The target was YajD, a putative HNH nuclease, and the sequence used may cover only one of its domains. Its binding site centred on a largely helical stretch mixing acidic and hydrophobic side chains, with further contacts on other helices, loops and the N-terminus.

Target sequence: MSEYKTIEQKRKFYKSTGWKKLRQLALERDNHECQWCKKDGKVTHKDAATLEIDHVKEIEDYPELAYDLENLRTLCKHHHNKRHNRFDGKATKGINWDDEKW

Starting binder, a 121-residue nanobody: QVQLVESGGGLVQAGGSLRLSCAASGRISSSNSMGWFRQAPGKEREFVAVVYSIIDGTDYAHSVKGRFTISRDNAKNTVYLQMNSLKPEDTAVYYCAVPRVSYYGDLYYYWGQGTQVTVSS

The two are predicted to dock like this:
């Protein structure tokens, strides 16, 4: 079975013709809108933000789902970063709570 | 709900061939991936093969690549596993599988009841 553990393996996957076709189909299925913004009652279309295709289950752990359209969703960059917990961990503006600096 | 019914298992001599079928019904479309897993006595269930609907692609466990061929008939929602050059180590219960990923991100595998394949020397 194909593996997606190394940077080289992932690079080869994301450059593949199969991925490019699947990415386009996921965007079209999702009407070129962030699906998490839509769930929140907002419209974030490709004209307003960069859209990325997210694997719901990571291909490192679920290589059999790498080309499964149901395992894909369209997210804006903000939600894609939030899904992967890549934002700075600073608290929202609240008086006091730099307690978390601990 | 997805229902999966495997057929085609049996006893076969080493070097022989066998073709498994799995008919799917329920909430499934031609865009869903379908696959085969197997479980030998005393071992964990292992991946055998997957066929992707949307792209023209398949993938196989290393141990069966070149001997097994997965295919599907989208009109019948049926997946097949052609098993050639069978070895005693291919003896297992073979399970058809359909992975489903919910809107909320939950992964479910739907499984059939399995079909026994026994390869004698």
């Amino acid at each position: 079975m194909s593996e997606y553990k190394t940077i080289e393996q992932k690079r080869k996957f994301y450059k593949s013709t199969g991925w490019k076709k699947l990415r386009q189909l996921a965007l079209e299925r999702d009407n070129h809108e962030c699906q998490w913004c839509k769930k929140d009652g907002k419209v974030t279309h490709k004209d307003a933000a960069t859209l990325e295709i997210d694997h719901v289950k990571e291909i490192e752990d679920y290589p059999e789902l790498a080309y499964d359209l149901e395992n894909l969703r369209t997210l804006c960059k903000h939600h894609h970063n939030k899904r992967h917990n890549r934002f700075d961990g600073k608290a929202t503006k609240g008086i006091n709570w730099d307690d978390e600096k601990w | 709900q997805v229902q999966l019914v495997e057929s085609g298992g049996g006893l076969v001599q080493a070097g022989g061939s066998l073709r498994l079928s799995c008919a799917a019904s329920g909430r499934i479309s031609s865009s869903n991936s379908m696959g085969w897993f197997r479980q030998a006595p005393g071992k964990e269930r292992e991946f055998v093969a997957v066929v992707y609907s949307i792209i023209d692609g398949t993938d196989y466990a290393h141990s069966v690549k070149g001997r097994f061929t997965i295919s599907r008939d989208n009109a019948k929602n049926t997946v097949y596993l052609q098993m050639n050059s069978l070895k005693p180590e291919d003896t297992a219960v073979y399970y058809c599988a359909v992975p489903r990923v919910s809107y909320y991100g939950d992964l479910y595998y739907y499984w059939g009841q399995g079909t026994q394949v026994t390869v004698s020397s």

All structures and binding effects described here came from computation rather than experiment. Residues are numbered sequentially along each chain, not by an antibody scheme. Each mutant was compared with its parent, the best design up to that point.

## Mutant 1: V101->Y

In the binder's CDR3 loop, V101 lay against target V56, E70 and N71, its backbone hydrogen-bonded to E70. With tyrosine there, computed binding went up, and this mutant became the parent. The ring kept those neighbours, reached target K57, L65 and D68, and hydrogen-bonded to D68. The wider coverage apparently outweighed lost polar contacts, including a salt bridge from binder R100 to target E70.

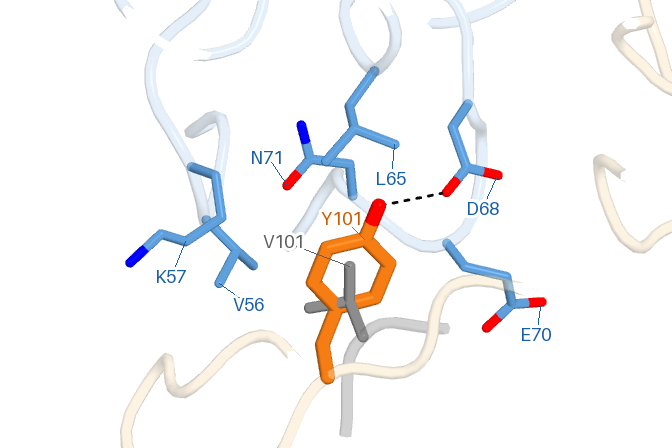
V101->Y among target V56, K57, L65, D68, E70 and N71, with the old side chain gray, the new one orange and target residues blue. Here and below, any dashes link polar atoms that lie close in one sampled model; only those that persist from model to model count as bonds in the text.

## Mutant 2: S33->Y/I55->F

S33 in CDR1 hydrogen-bonded to target D68, while I55 in CDR2 touched target G18, L22 and Y67. Computed binding went down. Y33 contacted target E64, L65 and D68 but lacked the hydrogen bond, and F55 no longer reached L22. Either loss could have been responsible.

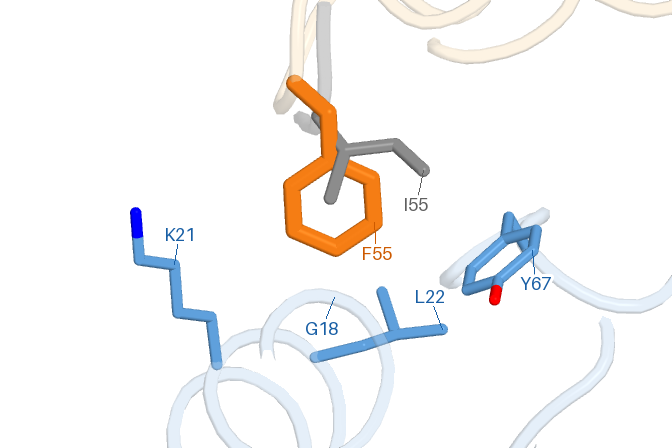
I55->F beside target G18, K21, L22 and Y67.

## Mutant 3: G105->M

G105 in CDR3 only grazed target V56, K57 and R73. Methionine lowered computed binding. It settled against V56, but binder Y101 lost its own contact there, suggesting that the new side chain competed with a useful neighbour. The loop may also have needed glycine's flexibility.

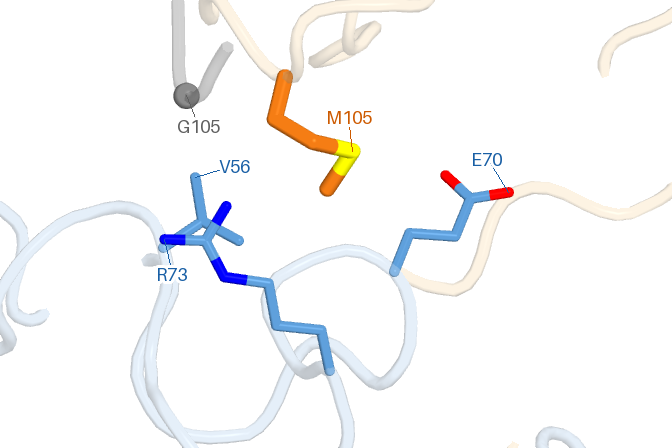
G105->M near target V56, E70 and R73.

## Mutant 4: Y104->R

In the parent, Y104 of CDR3 had no lasting contact with the target. Computed binding stayed about level with arginine, and the parent was kept. Arginine found no steady partner either, which probably explained why adding a positive charge mattered so little.

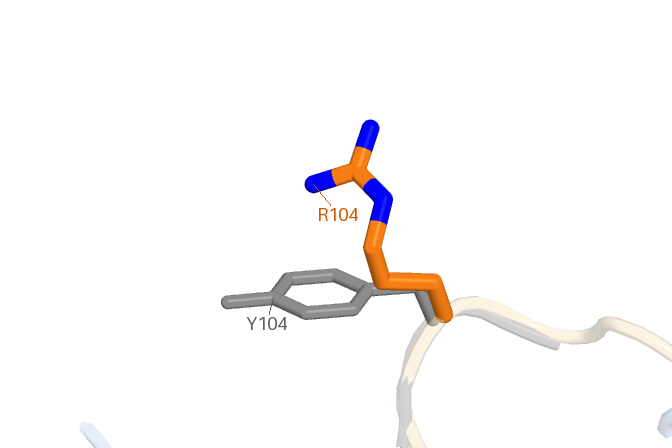
Y104->R, with no target residue close enough to be drawn.

## Mutant 5: P99->N

P99 in CDR3 rested on target L65. Asparagine sent computed binding sharply down. It hydrogen-bonded to target D68, but the L65 contact vanished, and binder S33 and Y101 stopped packing against D68. One new polar bond was probably poor compensation for proline's nonpolar surface and backbone rigidity.

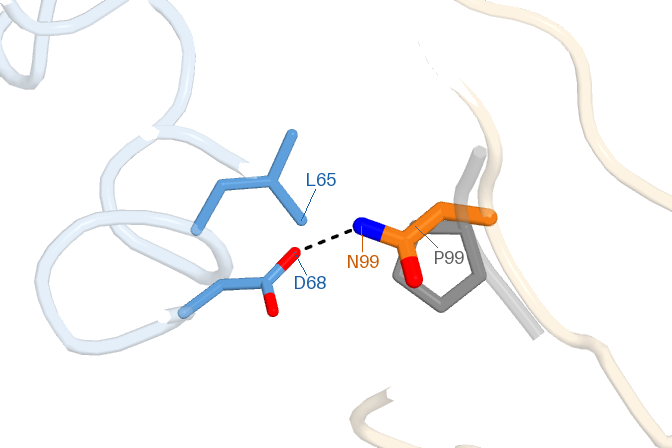
P99->N next to target L65 and D68.

## Mutant 6: G57->M/L107->F

Binder G57 in CDR2 made no consistent contact, while L107 in CDR3 sat against target K57, Y62 and L65. Together the changes raised computed binding, and both joined Y101 in the new parent. Binder M57 reached target Y67, F107 kept leucine's partners, and binder Y109 gained a hydrogen bond to target E64. More buried hydrophobic surface was a plausible cause, though neither change was tested alone.

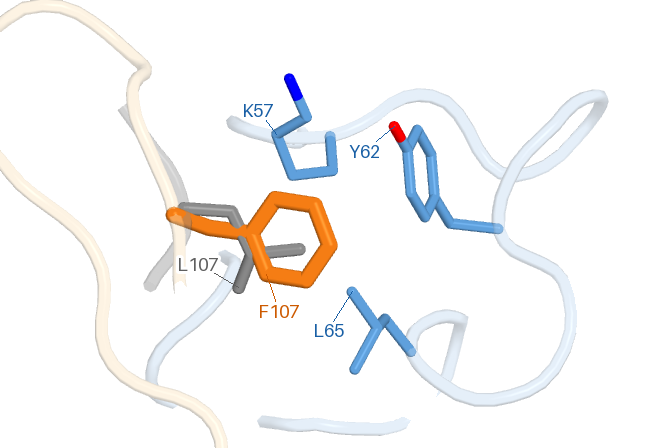
L107->F against target K57, Y62 and L65.

## Mutant 7: Y103->E

Y103 in CDR3 leaned on target W36 and K39, and its backbone hydrogen-bonded to target R73. Computed binding hardly moved, so the parent stood. Glutamate only brushed K39 and formed no salt bridge despite the opposite charge. The tyrosine's contacts seemed to contribute little.

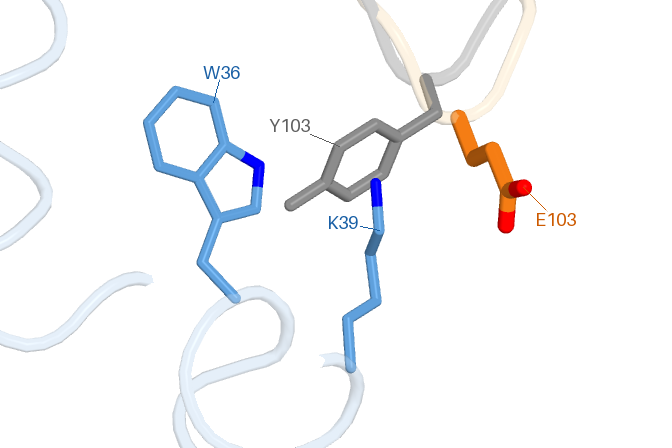
Y103->E near target W36 and K39.

## Mutant 8: S33->T/P99->M

Binder S33 hydrogen-bonded to target D68, and binder P99 touched target L65. A large drop in computed binding followed. Both new residues kept those contacts, so their direct interactions did not explain it. Given mutant 5, losing proline's restraint on CDR3 was a likely cause, although threonine may have contributed.

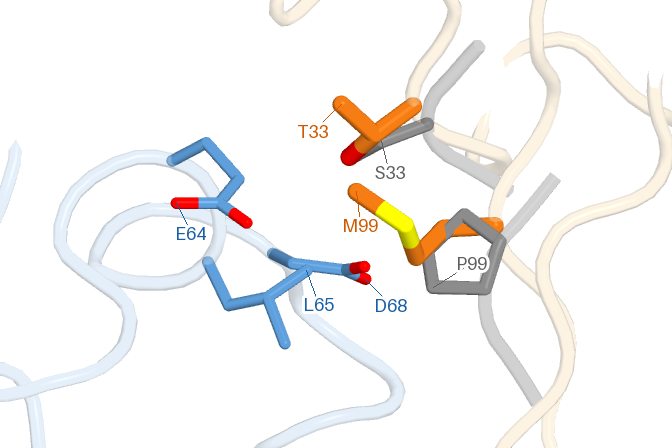
S33->T/P99->M with target E64, L65 and D68.

## Mutant 9: Y52->R/Y103->M

Y52 in CDR2 nestled among target E64, Y67 and D68 and hydrogen-bonded to the E64 backbone; binder Y103 contacted target W36, K39 and R73. Computed binding fell steeply. R52 bonded to the target backbone at P63 and E64 but packed only against Y67, while M103 stayed by W36 and K39. Since position 103 had tolerated glutamate, losing the ring at 52 was the likelier cause.

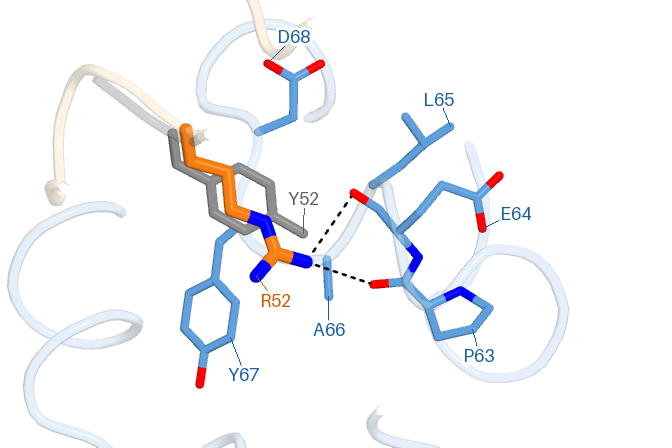
Y52->R along target residues P63 to D68.

## Mutant 10: Y52->R/F107->M

Binder Y52 covered target E64, Y67 and D68, and binder F107 covered target K57, Y62 and L65. Computed binding again went far down. M107 retained all three partners, whereas R52 kept the backbone bond but lost the packing on E64 and D68. Arginine thus seemed a poor fit even beside acidic residues, though it was never tested alone.

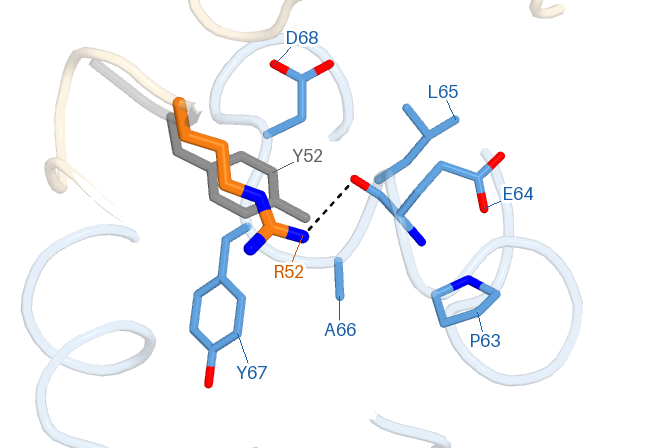
Y52->R facing target E64, Y67, D68 and their neighbours.

## Mutant 11: S33->H/S102->M

Binder S33 held its hydrogen bond to target D68, while S102 in CDR3 had no stable partner. This pair cut computed binding heavily. H33 touched target L65 and D68 without that bond, and M102 remained unengaged. The missing bond may have mattered, but an effect of methionine on loop shape could not be excluded.

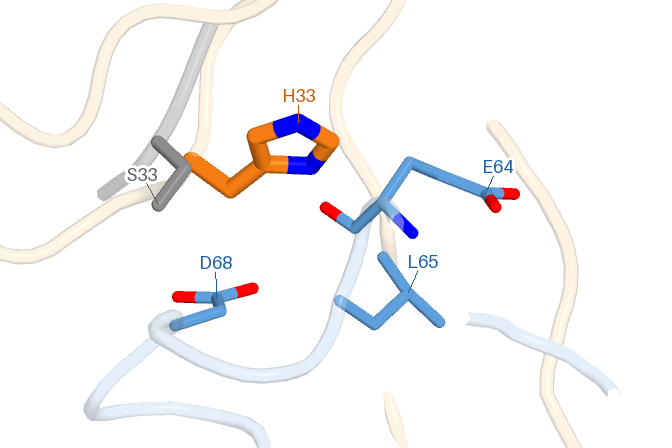
S33->H beside target E64, L65 and D68.

## Mutant 12: Y103->T

The ring of binder Y103 lay on target W36 and K39. Swapping it for threonine left computed binding essentially unchanged, and the change was not kept. The short side chain scarcely reached K39, further evidence that this part of the interface carried little weight.

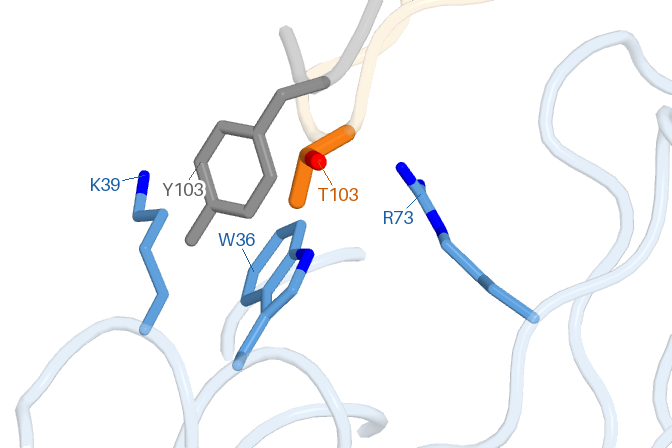
Y103->T near target W36, K39 and R73.

## Mutant 13: S33->F/D59->S

Binder S33 bonded to target D68; D59 in CDR2 touched target M1 and hydrogen-bonded to S2. Computed binding held roughly steady, and the parent remained. F33 lay against target E64, L65 and D68, while S59 lost the bonds to S2. Binder N32 picked up a hydrogen bond to D68, which may explain why a ring at 33 was tolerated this time.

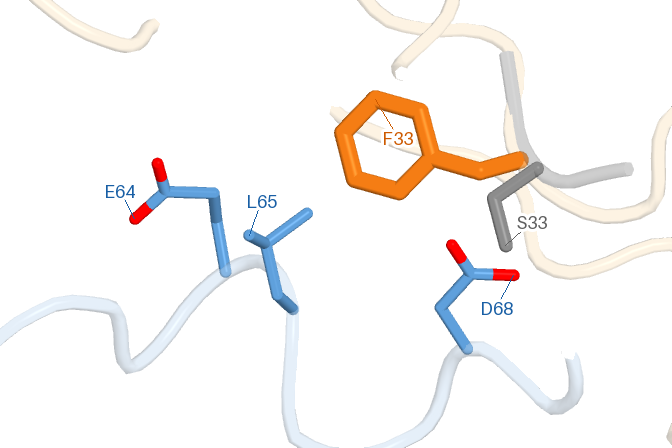
S33->F against target E64, L65 and D68.

## Mutant 14: Y52->F

Binder Y52 offered both a ring against target E64, Y67 and D68 and a hydrogen bond to the E64 backbone. Removing its hydroxyl made no clear difference to computed binding, so tyrosine stayed. Phenylalanine lost the bond but preserved all the packing. Alongside the arginine mutants, this suggested that the ring mattered more than the bond.

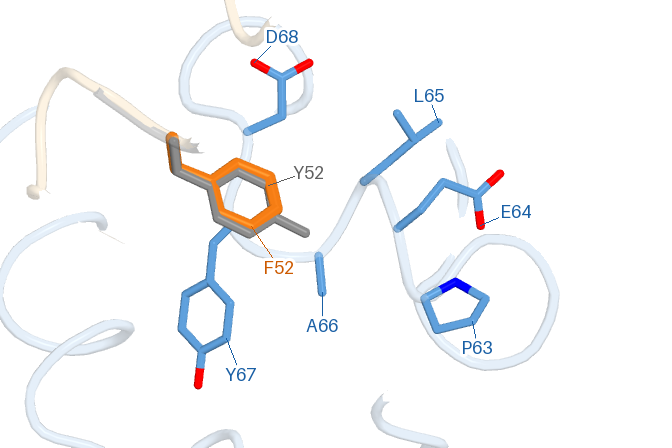
Y52->F along target residues P63 to D68.

## Mutant 15: Y109->N

Y109 in CDR3 hydrogen-bonded to target E64. Computed binding went down with asparagine, which was apparently too short to hold any contact. The bond alone may not explain this, since mutant 1 improved while losing it; the ring may also have supported the loop.

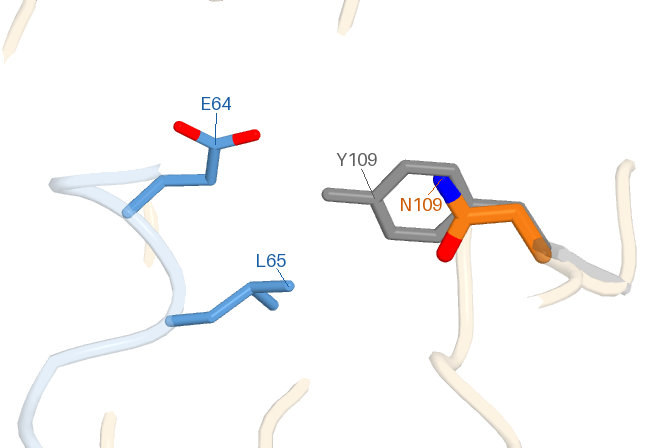
Y109->N near target E64 and L65.

## Mutant 16: M57->F/Y103->W

Binder M57 rested on target Y67, and binder Y103 on target W36 and K39. The two bulkier residues brought computed binding down. F57 still met Y67, W103 traded W36 for target Q35, and binder I54 lost target L25. New contacts also appeared elsewhere, so the pattern gave no clear explanation and singled out neither change.

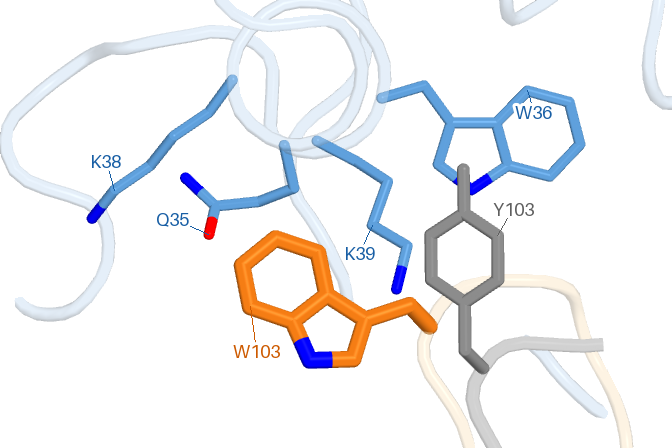
Y103->W among target Q35, W36, K38 and K39.

## Mutant 17: F107->Y

Binder F107 sat against target K57, Y62 and L65. With tyrosine, computed binding was much the same, and the parent was retained. The ring kept the same partners, so the hydroxyl seemed to add little. The bond from binder Y109 to target E64 disappeared at no evident cost.

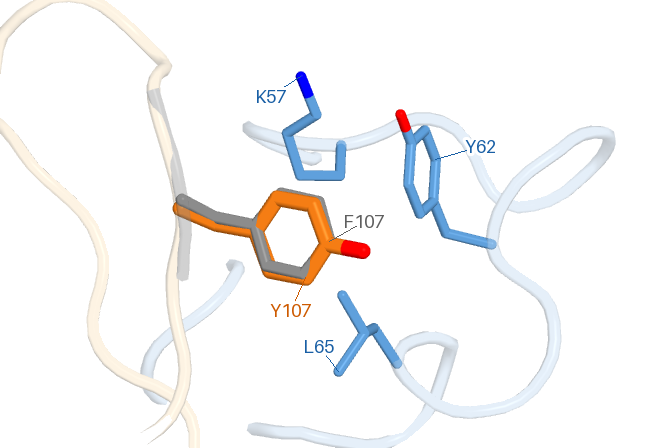
F107->Y against target K57, Y62 and L65.

## Mutant 18: N32->V/S33->G

In CDR1, N32 only skimmed target E70, while S33 both touched and hydrogen-bonded to target D68. Computed binding declined. V32 made contact with E70, and G33 bonded to D68 through its backbone but lost the packing. A looser loop or a nonpolar group beside a carboxylate could each have been the cause.

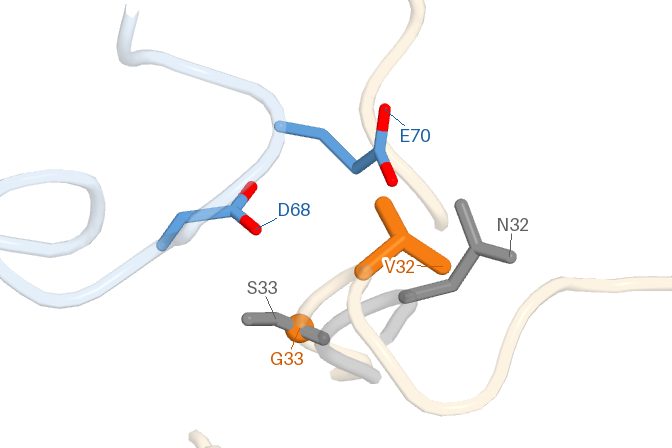
N32->V/S33->G beside target D68 and E70.

## The resulting design

The best design was mutant 6, which carried V101->Y/G57->M/L107->F relative to the start. Its computed binding was far above that of the starting nanobody, and its interface was predicted with confidence.

Final sequence: QVQLVESGGGLVQAGGSLRLSCAASGRISSSNSMGWFRQAPGKEREFVAVVYSIIDMTDYAHSVKGRFTISRDNAKNTVYLQMNSLKPEDTAVYYCAVPRYSYYGDFYYYWGQGTQVTVSS

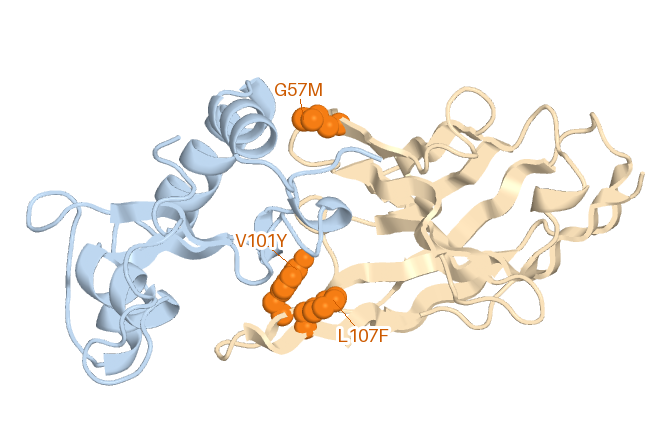
The final complex, with the target pale blue, the binder pale orange and the side chains changed from the start as orange spheres.

## What this target wants

The predictions favored aromatic and hydrophobic coverage of the target stretch from Y62 to N71, with hydrogen bonds to its acidic residues. On the binder, the clearest gain was tyrosine at 101, which packed broadly and bonded to target D68. Proline was favored at 99 and tyrosine at 109, while either tyrosine or phenylalanine served at 52 and 107. Methionine at 57, against target Y67, helped as a pair with F107. Serine was the safest choice at 33, although that position was only changed in combination.

Binder position 103 tolerated smaller polar residues and 104 accepted arginine, without gain. The predictions argued against replacing P99, putting methionine at 105 or shortening Y109 to asparagine, and probably against arginine at 52. Although the site was acidic, preserving close packing appeared to matter more than adding positive charge.